Student: The target is the bacterial thiamine biosynthesis protein ThiS: MAHITLNGESYECSASTIEELVAEVGASAKAIALAQNTQVVHAKNWAQTPIKENDEIEILQFVGGG

The starting nanobody, numbered sequentially along its chain, is: EVQLVESGGGLVKPGGSLRLSCAASGFTFSLYAMAWFRQAPGKEREFVSAIFRSGIRLYVDSVKGRFTISRDNAKNSLYLQMNSLRAEDTAVYYCAAERGVRSEPDSKSYWGQGTLVTVSS

Here is the predicted structure of the unmutated complex.
């Protein structure tokens, strides 16, 4: 497990890649943007982008329109 | 109470410019990611642009080079500068805010009422 910051909050991450993290938090169909350590990670690269201890990750969804 | 109030929409000719503003209240603005979405008649709401808490900016391809998102945390305001406007930019534009995934149960995305932009001859 990696101990990361997710959207400004502590998170114990069992996922190994960004793609797995997005799925773990239930955002696969809804996430529109992701940054890892202040760099945008485009969805095409999520599967091959590893998560490391102390990563700072932001995942945006803007769910529901309401 | 959270409020997002858009302004700056209007009628403009193709090639023209508009600047949209979104005034935010009821939350700590600097802790939120902000975005613009738009919805044209008969279409689904689509992403236009976002600005992360960190200040990183993201745009949908169709507006890159024409639109610029910015925020002023001191004024609790989000902006969208829209240049080289085209007819296909006609839509209601919505301001949105969120803390992001895994936020507290009350940390849903917040949305404004929208401001209409019409690009027409």
């Amino acid at each position: 497990m990696a101990h990361i910051t997710l959207n400004g909050e502590s998170y114990e991450c069992s996922a190994s890649t960004i793609e797995e993290l997005v799925a773990e938090v239930g955002a696969s169909a809804k996430a529109i943007a992701l940054a890892q350590n202040t760099q945008v990670v485009h969805a095409k690269n999520w599967a091959q982008t590893p998560i490391k201890e102390n990563d700072e990750i932001e995942i945006l969804q803007f769910v529901g329109g309401g | 109470e959270v409020q997002l109030v858009e302004s700056g929409g209007g009628l403009v000719k193709p090639g023209g410019s508009l600047r949209l503003s979104c005034a935010a209240s009821g939350f700590t603005f600097s802790l939120y990611a902000m975005a613009w979405f738009r919805q044209a008649p008969g279409k689904e709401r689509e992403f236009v642009s976002a600005i992360f808490r960190s200040g990183i900016r993201l745009y949908v391809d169709s507006v890159k080079g024409r639109f610029t998102i910015s925020r002023d945390n001191a004024k609790n305001s989000l902006y969208l500068q829209m240049n080289s406007l085209r007819a296909e930019d006609t839509a209601v534009y919505y301001c949105a805010a969120e803390r992001g995934v895994r936020s507290e149960p009350d940390s849903k995305s917040y949305w404004g009422q929208g401001t209409l932009v019409t690009v027409s001859s």

Tutor: Every structure here is computed, and each effect rests on a prediction model's score for the interface, not on a measurement.

Student: What does the first trial, S54L/L58Y in the nanobody's CDR2, do?

Tutor: Predicted binding is improved, and this design becomes the parent. Binder L58 lies against target A33, and the larger tyrosine also reaches target V40 and H42. Position 54 trades a hydrogen bond to target E58 for contact with target E56, while binder R53 gains salt bridges to both glutamates. Wider coverage and charge pairing may both help, but neither change is tested alone.

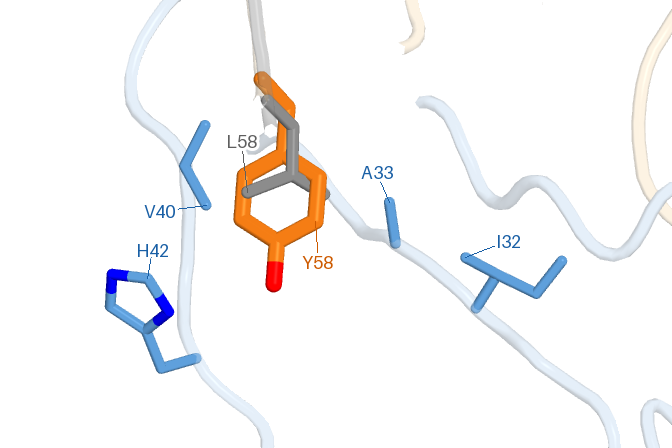
L58Y beside target A33, V40 and H42, with the old side chain gray, the new one orange and target residues blue. In every panel, a dashed line is a polar contact in that particular model; a bond that most other predictions lack is treated as absent in the text.

Student: How does R53M/Y58E/E98S/G100A compare with that parent?

Tutor: It is inferior by the score. Methionine cannot keep R53's salt bridges, and glutamate at 58 only grazes the patch that tyrosine covers. In CDR3, E98 hydrogen bonds to the backbone of target Q61 and F62, whereas the shorter serine bonds only to Q61. A100 gains a backbone hydrogen bond to target N7, but binder V101 loses its own.

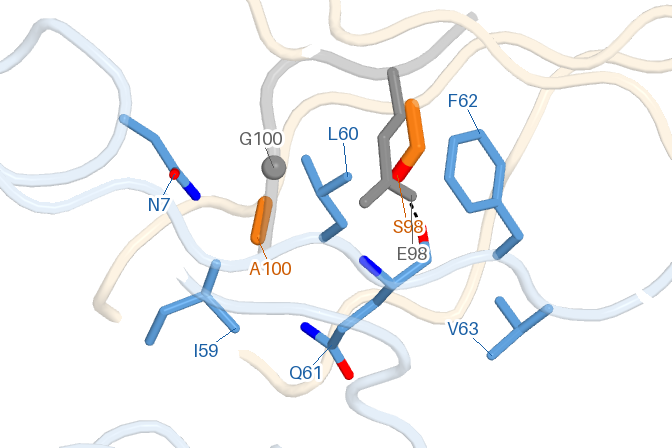
E98S/G100A with target N7, Q61 and F62.

Student: What about R53Q/G100A?

Tutor: That is a predicted loss. Glutamine keeps the backbone bond to target E58 but has no charge for salt bridges. Binder V101 again lets go of target N7, V25 and I59. Both trials containing G100A show this, which suggests that the added methyl group disturbs the loop.

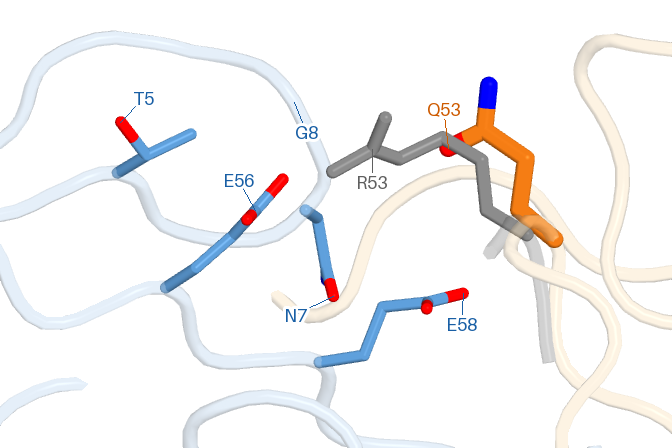
R53Q near target E56 and E58.

Student: And F52I/L54H/Y58M/R99H?

Tutor: Predicted binding is greatly reduced. The nanobody cannot be placed reliably, so there are no new contacts to read. In the parent, F52 covers target A33, L34, A35, E58 and L60, with Y58 on the adjoining patch. Removing both rings is a plausible cause, though the histidines may contribute.

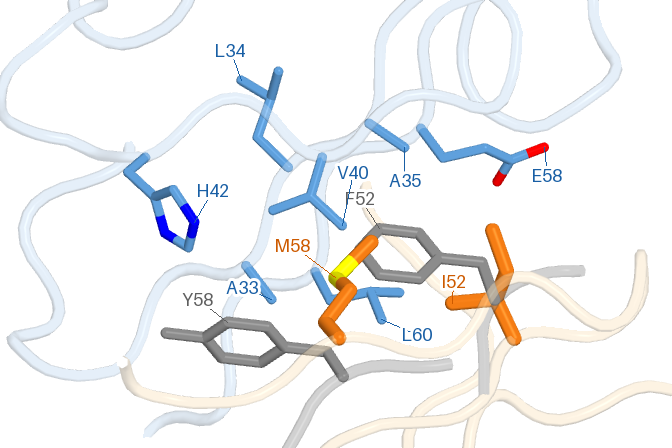
F52I/Y58M with target A33, L34, A35, V40, H42 and L60.

Student: What happens with F52I/Y58N?

Tutor: It is far inferior by the score. Isoleucine retains target E58 and L60 but loses the strand from A33 to A35, and asparagine holds only target V40. Broad aromatic rings seem to cover this largely nonpolar surface in a way these smaller side chains cannot.

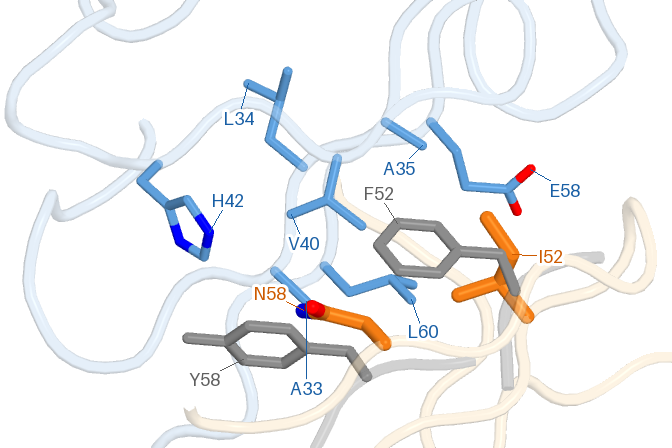
F52I/Y58N facing target A33, V40, E58 and L60.

Student: How does I56T fare?

Tutor: It brings a predicted gain and is carried forward. Threonine rests against target T38 as isoleucine does, and adds a hydrogen bond to that residue's backbone. A similarly branched side chain with a hydroxyl probably suits this polar loop better. The gain comes even though binder R53 loses its salt bridge to target E58.

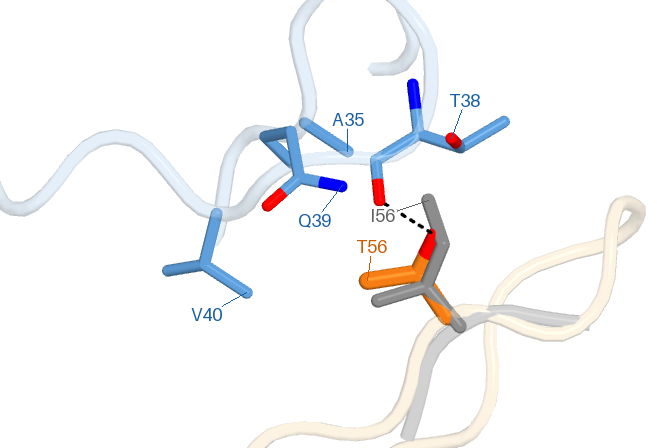
I56T next to target T38, Q39 and V40.

Student: What does R53G/E98D/V101T/S103R give?

Tutor: A large predicted loss. Glycine gives up the salt bridge to target E56, and aspartate, one carbon shorter than glutamate, misses the backbone of target F62. T101 loses valine's nonpolar contacts and its backbone bonds to target N7 and I59. A new salt bridge from R103 to target E9 does not compensate.

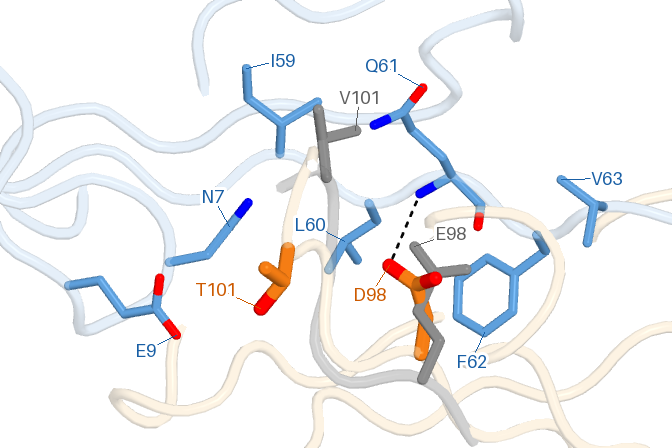
E98D/V101T with target N7, I59, Q61 and F62.

Student: And E104P/P105M/S107L/S109T, all in CDR3?

Tutor: This is superior by the score and becomes the parent. Positions 104 and 107 previously have no lasting contact, but now proline meets target V25 and G26, and leucine meets target Q61 and V63. T109 keeps serine's bond to the backbone of target V63 and also nestles against that residue. M105 stays unengaged. Nearby, binder G100 gains a hydrogen bond to target N7, and R102 to the backbone of target L6 and E9. Added nonpolar contact and a stiffer loop may explain the gain, but the credit belongs to the set.

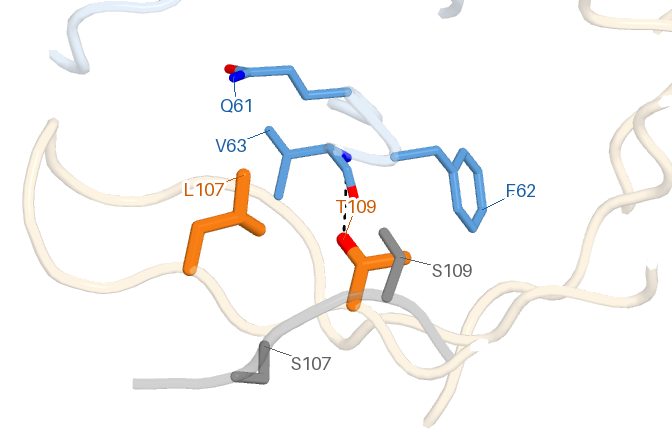
S107L/S109T alongside target Q61, F62 and V63.

Student: What is the effect of L54R/V101I/R102G/K108E?

Tutor: It is predicted to diminish binding. R102 bonds to the backbone of target L6, E9 and S10 and pairs with the charge of E9, all of which glycine forfeits. I101 no longer holds the target steadily, and binder P104 loses its contacts too. R54 gains a salt bridge to target E56, apparently too little to offset the loosened CDR3.

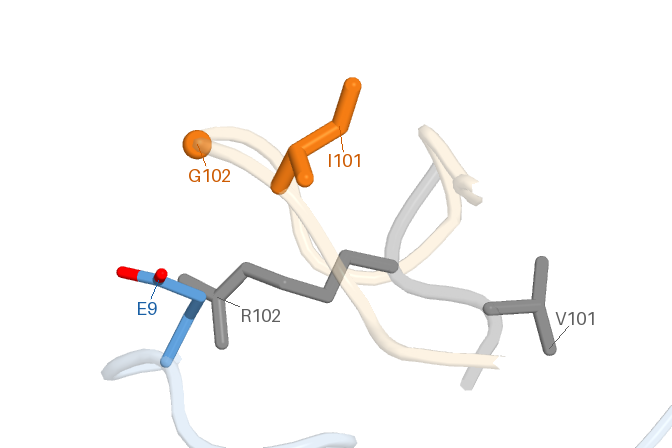
V101I/R102G near target E9, with the old binder laid onto the new pose.

Student: How about A35F/F52M/L54N/E98H?

Tutor: The predicted loss is large, and no trustworthy complex emerges. In the parent, binder A35 and E98 both touch target F62. Phenylalanine at 35 might crowd it, while the other changes remove E98's carboxylate, F52's ring and L54's nonpolar surface. Their shares cannot be separated.

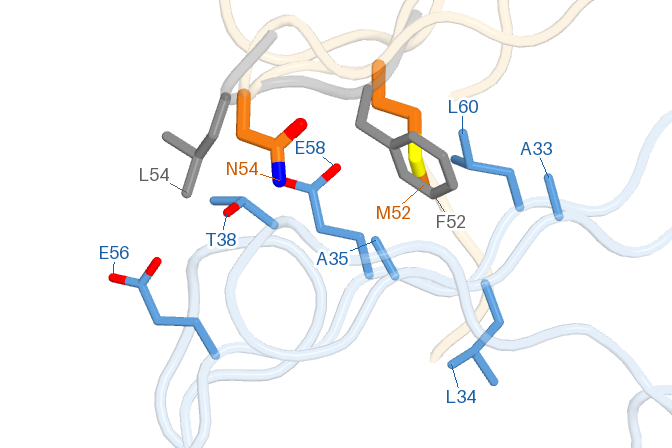
F52M/L54N with target A33, L34, A35, T38, E56 and L60.

Student: What comes of A96I/G100Y?

Tutor: Predicted binding is sharply reduced. Isoleucine touches target F62 as alanine does. Tyrosine leans on target L6 and N7, but glycine's backbone bond to N7 disappears, along with binder V101's bonds to target N7 and I59. This fits a need for glycine at 100, although crowding at 96 remains possible.

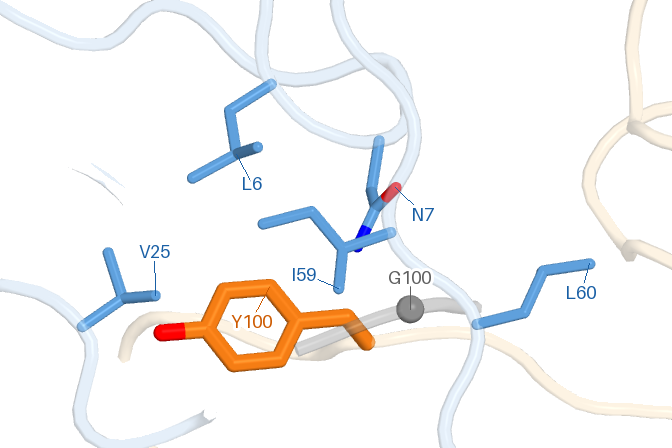
G100Y among target L6, N7, V25 and I59.

Student: And R57L/T109K?

Tutor: It is far inferior by the score. Position 57 only brushes target V40 either way. Lysine adds a bond to the backbone of target Q61 but loses threonine's close fit against V63. Elsewhere, binder F37 and F47 leave target I32, and Y58 leaves target H42, so the long side chain may be shifting the whole nanobody.

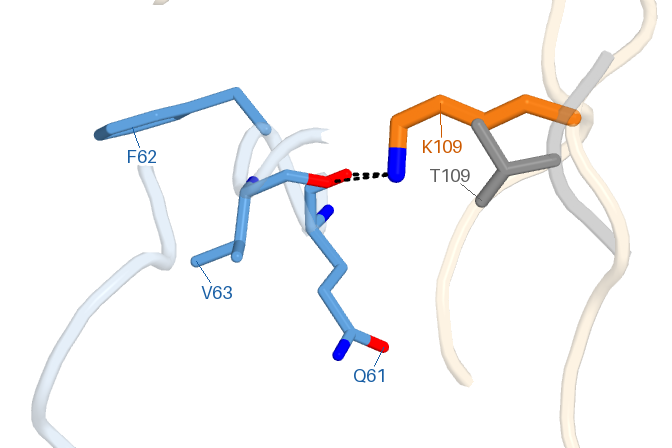
T109K beside target Q61, F62 and V63.

Student: Where does R53H/R102N land?

Tutor: It is a predicted loss. Histidine keeps the backbone bond to target E58, and asparagine still hydrogen bonds around target L6, N7 and E9. However, the arginines' salt bridges to target E56 and E9 are gone, suggesting that polarity alone does not replace positive charge.

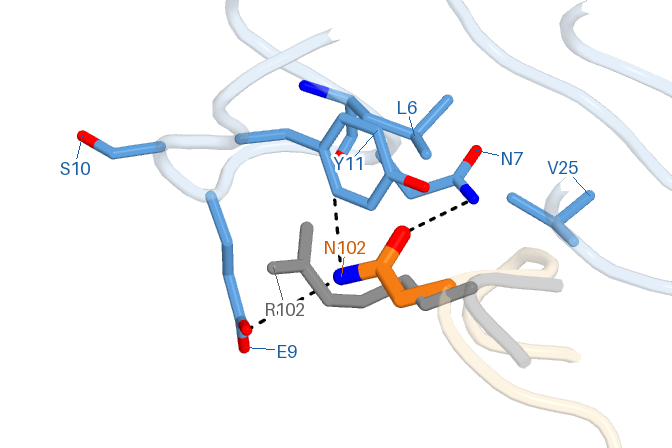
R102N with target L6, N7, E9 and S10.

Student: What does M34L in CDR1 do?

Tutor: Predicted binding is essentially unchanged, and the parent keeps methionine. Either residue makes only glancing contact with target F62, so this conservative swap probably has little to alter.

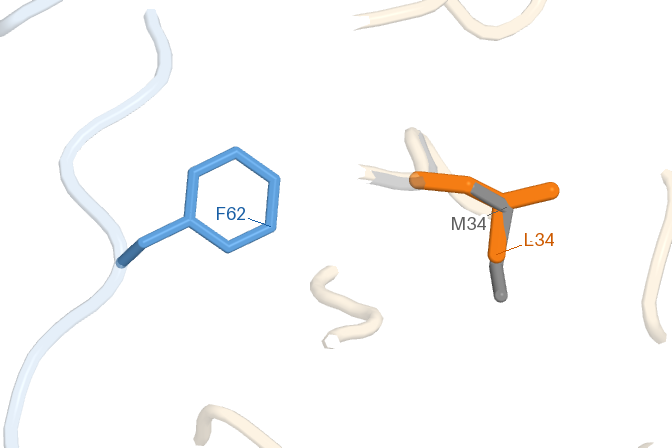
M34L near target F62.

Student: How does Y58T/E98M/R102V/K108S turn out?

Tutor: It is predicted to diminish binding greatly. Threonine hardly reaches the tyrosine's patch. M98 touches target L60 but loses the hydrogen bonds to target Q61 and F62, and V102 touches target L6 without any of arginine's polar links. Position 108 stays out of contact. Nonpolar contact seems a poor substitute where the target offers backbone groups for bonding.

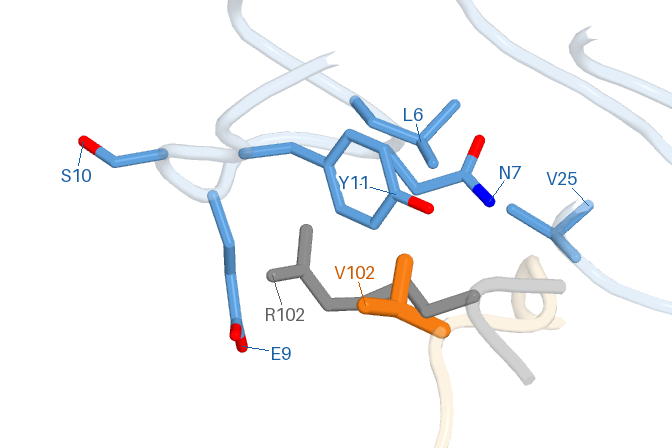
R102V facing target L6, E9 and S10.

Student: What about V101K/S103G?

Tutor: That is a large predicted loss, which the local contacts do not fully explain. Lysine keeps valine's backbone bonds and its contact with target V25, though it no longer fits against target I59. Binder P104 loses target V25 and G26, and L107 loses target Q61. A charge at a nonpolar site or extra flexibility from glycine may unsettle the loop.

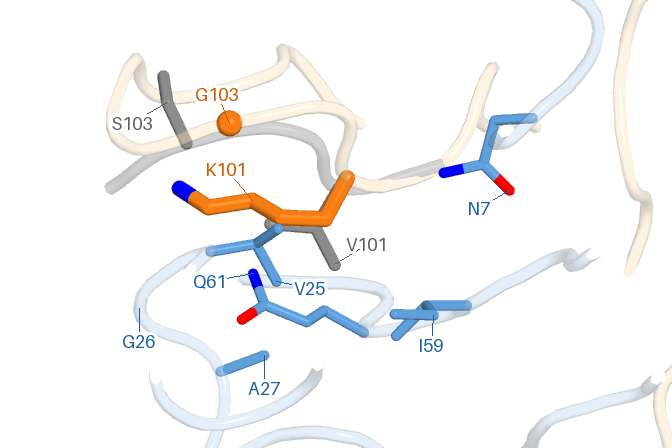
V101K/S103G with target N7, V25, G26 and I59.

Student: And L54N/P104Y?

Tutor: Predicted binding is much reduced. Asparagine exchanges leucine's contacts with target T38 and E56 for a bond to the backbone of target N37. Meanwhile binder T56 loses target T38, and R53 loses its salt bridge. Y104 keeps target G26 but not V25, so either loop could be responsible.

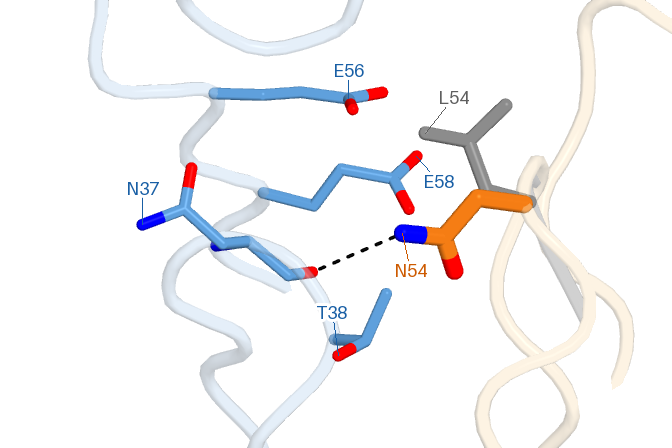
L54N near target N37, T38 and E56.

Student: What does R102G do alone?

Tutor: It is inferior by the score. Arginine's bonds to target L6, E9 and S10 vanish, and binder G100, V101 and P104 also lose contacts. This isolates the value of R102, which appears both to grip the target strand and to steady its own loop.

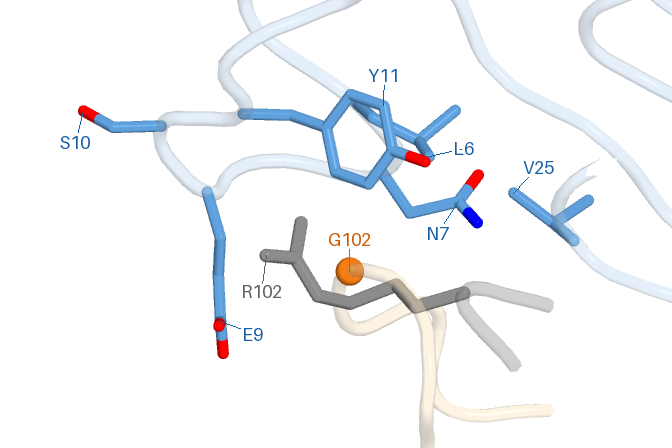
R102G beside target L6, N7, E9 and S10.

Student: Which design is best overall?

Tutor: The parent carrying S54L/I56T/L58Y/E104P/P105M/S107L/S109T, which is far superior to the start by the score and has a confidently predicted interface: EVQLVESGGGLVKPGGSLRLSCAASGFTFSLYAMAWFRQAPGKEREFVSAIFRLGTRYYVDSVKGRFTISRDNAKNSLYLQMNSLRAEDTAVYYCAAERGVRSPMDLKTYWGQGTLVTVSS

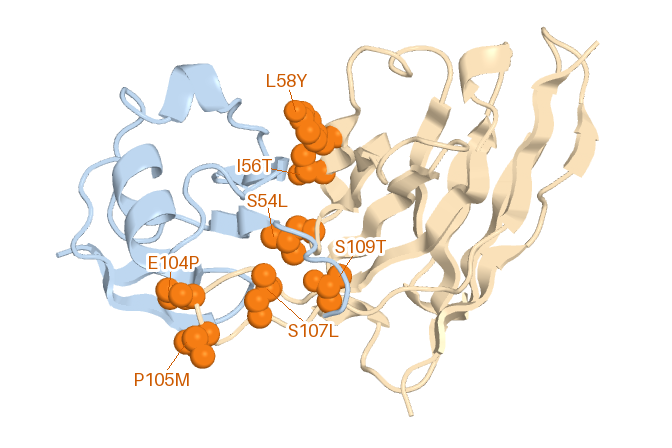
The final complex, with the target pale blue, the binder pale orange and side chains that differ from the start as orange spheres.

Student: So what does this target want from a binder?

Tutor: In CDR2, the predictions favor aromatic rings at 52 and 58 over the surface around target A33, threonine at 56 to bond with the backbone of target T38, and R53 and L54 beside target E56.

Around target F62, they favor keeping the binder's small A35 and A96 and aromatic F37 and W111, with a glutamate at 98 long enough to reach the target backbone. L107 and T109 extend this patch to target V63. The rest of CDR3 does best with glycine at 100, compact nonpolar V101 and P104 against target V25, and arginine at 102 facing target E9.

They disfavor shrinking the CDR2 rings, neutralizing R53 or R102, replacing E98, adding bulk at 35, 96 or 100, and putting lysine at 101 or 109. Of these preferences, only T56 and R102 rest on single changes, and the others are inferred from combined changes and modelled contacts.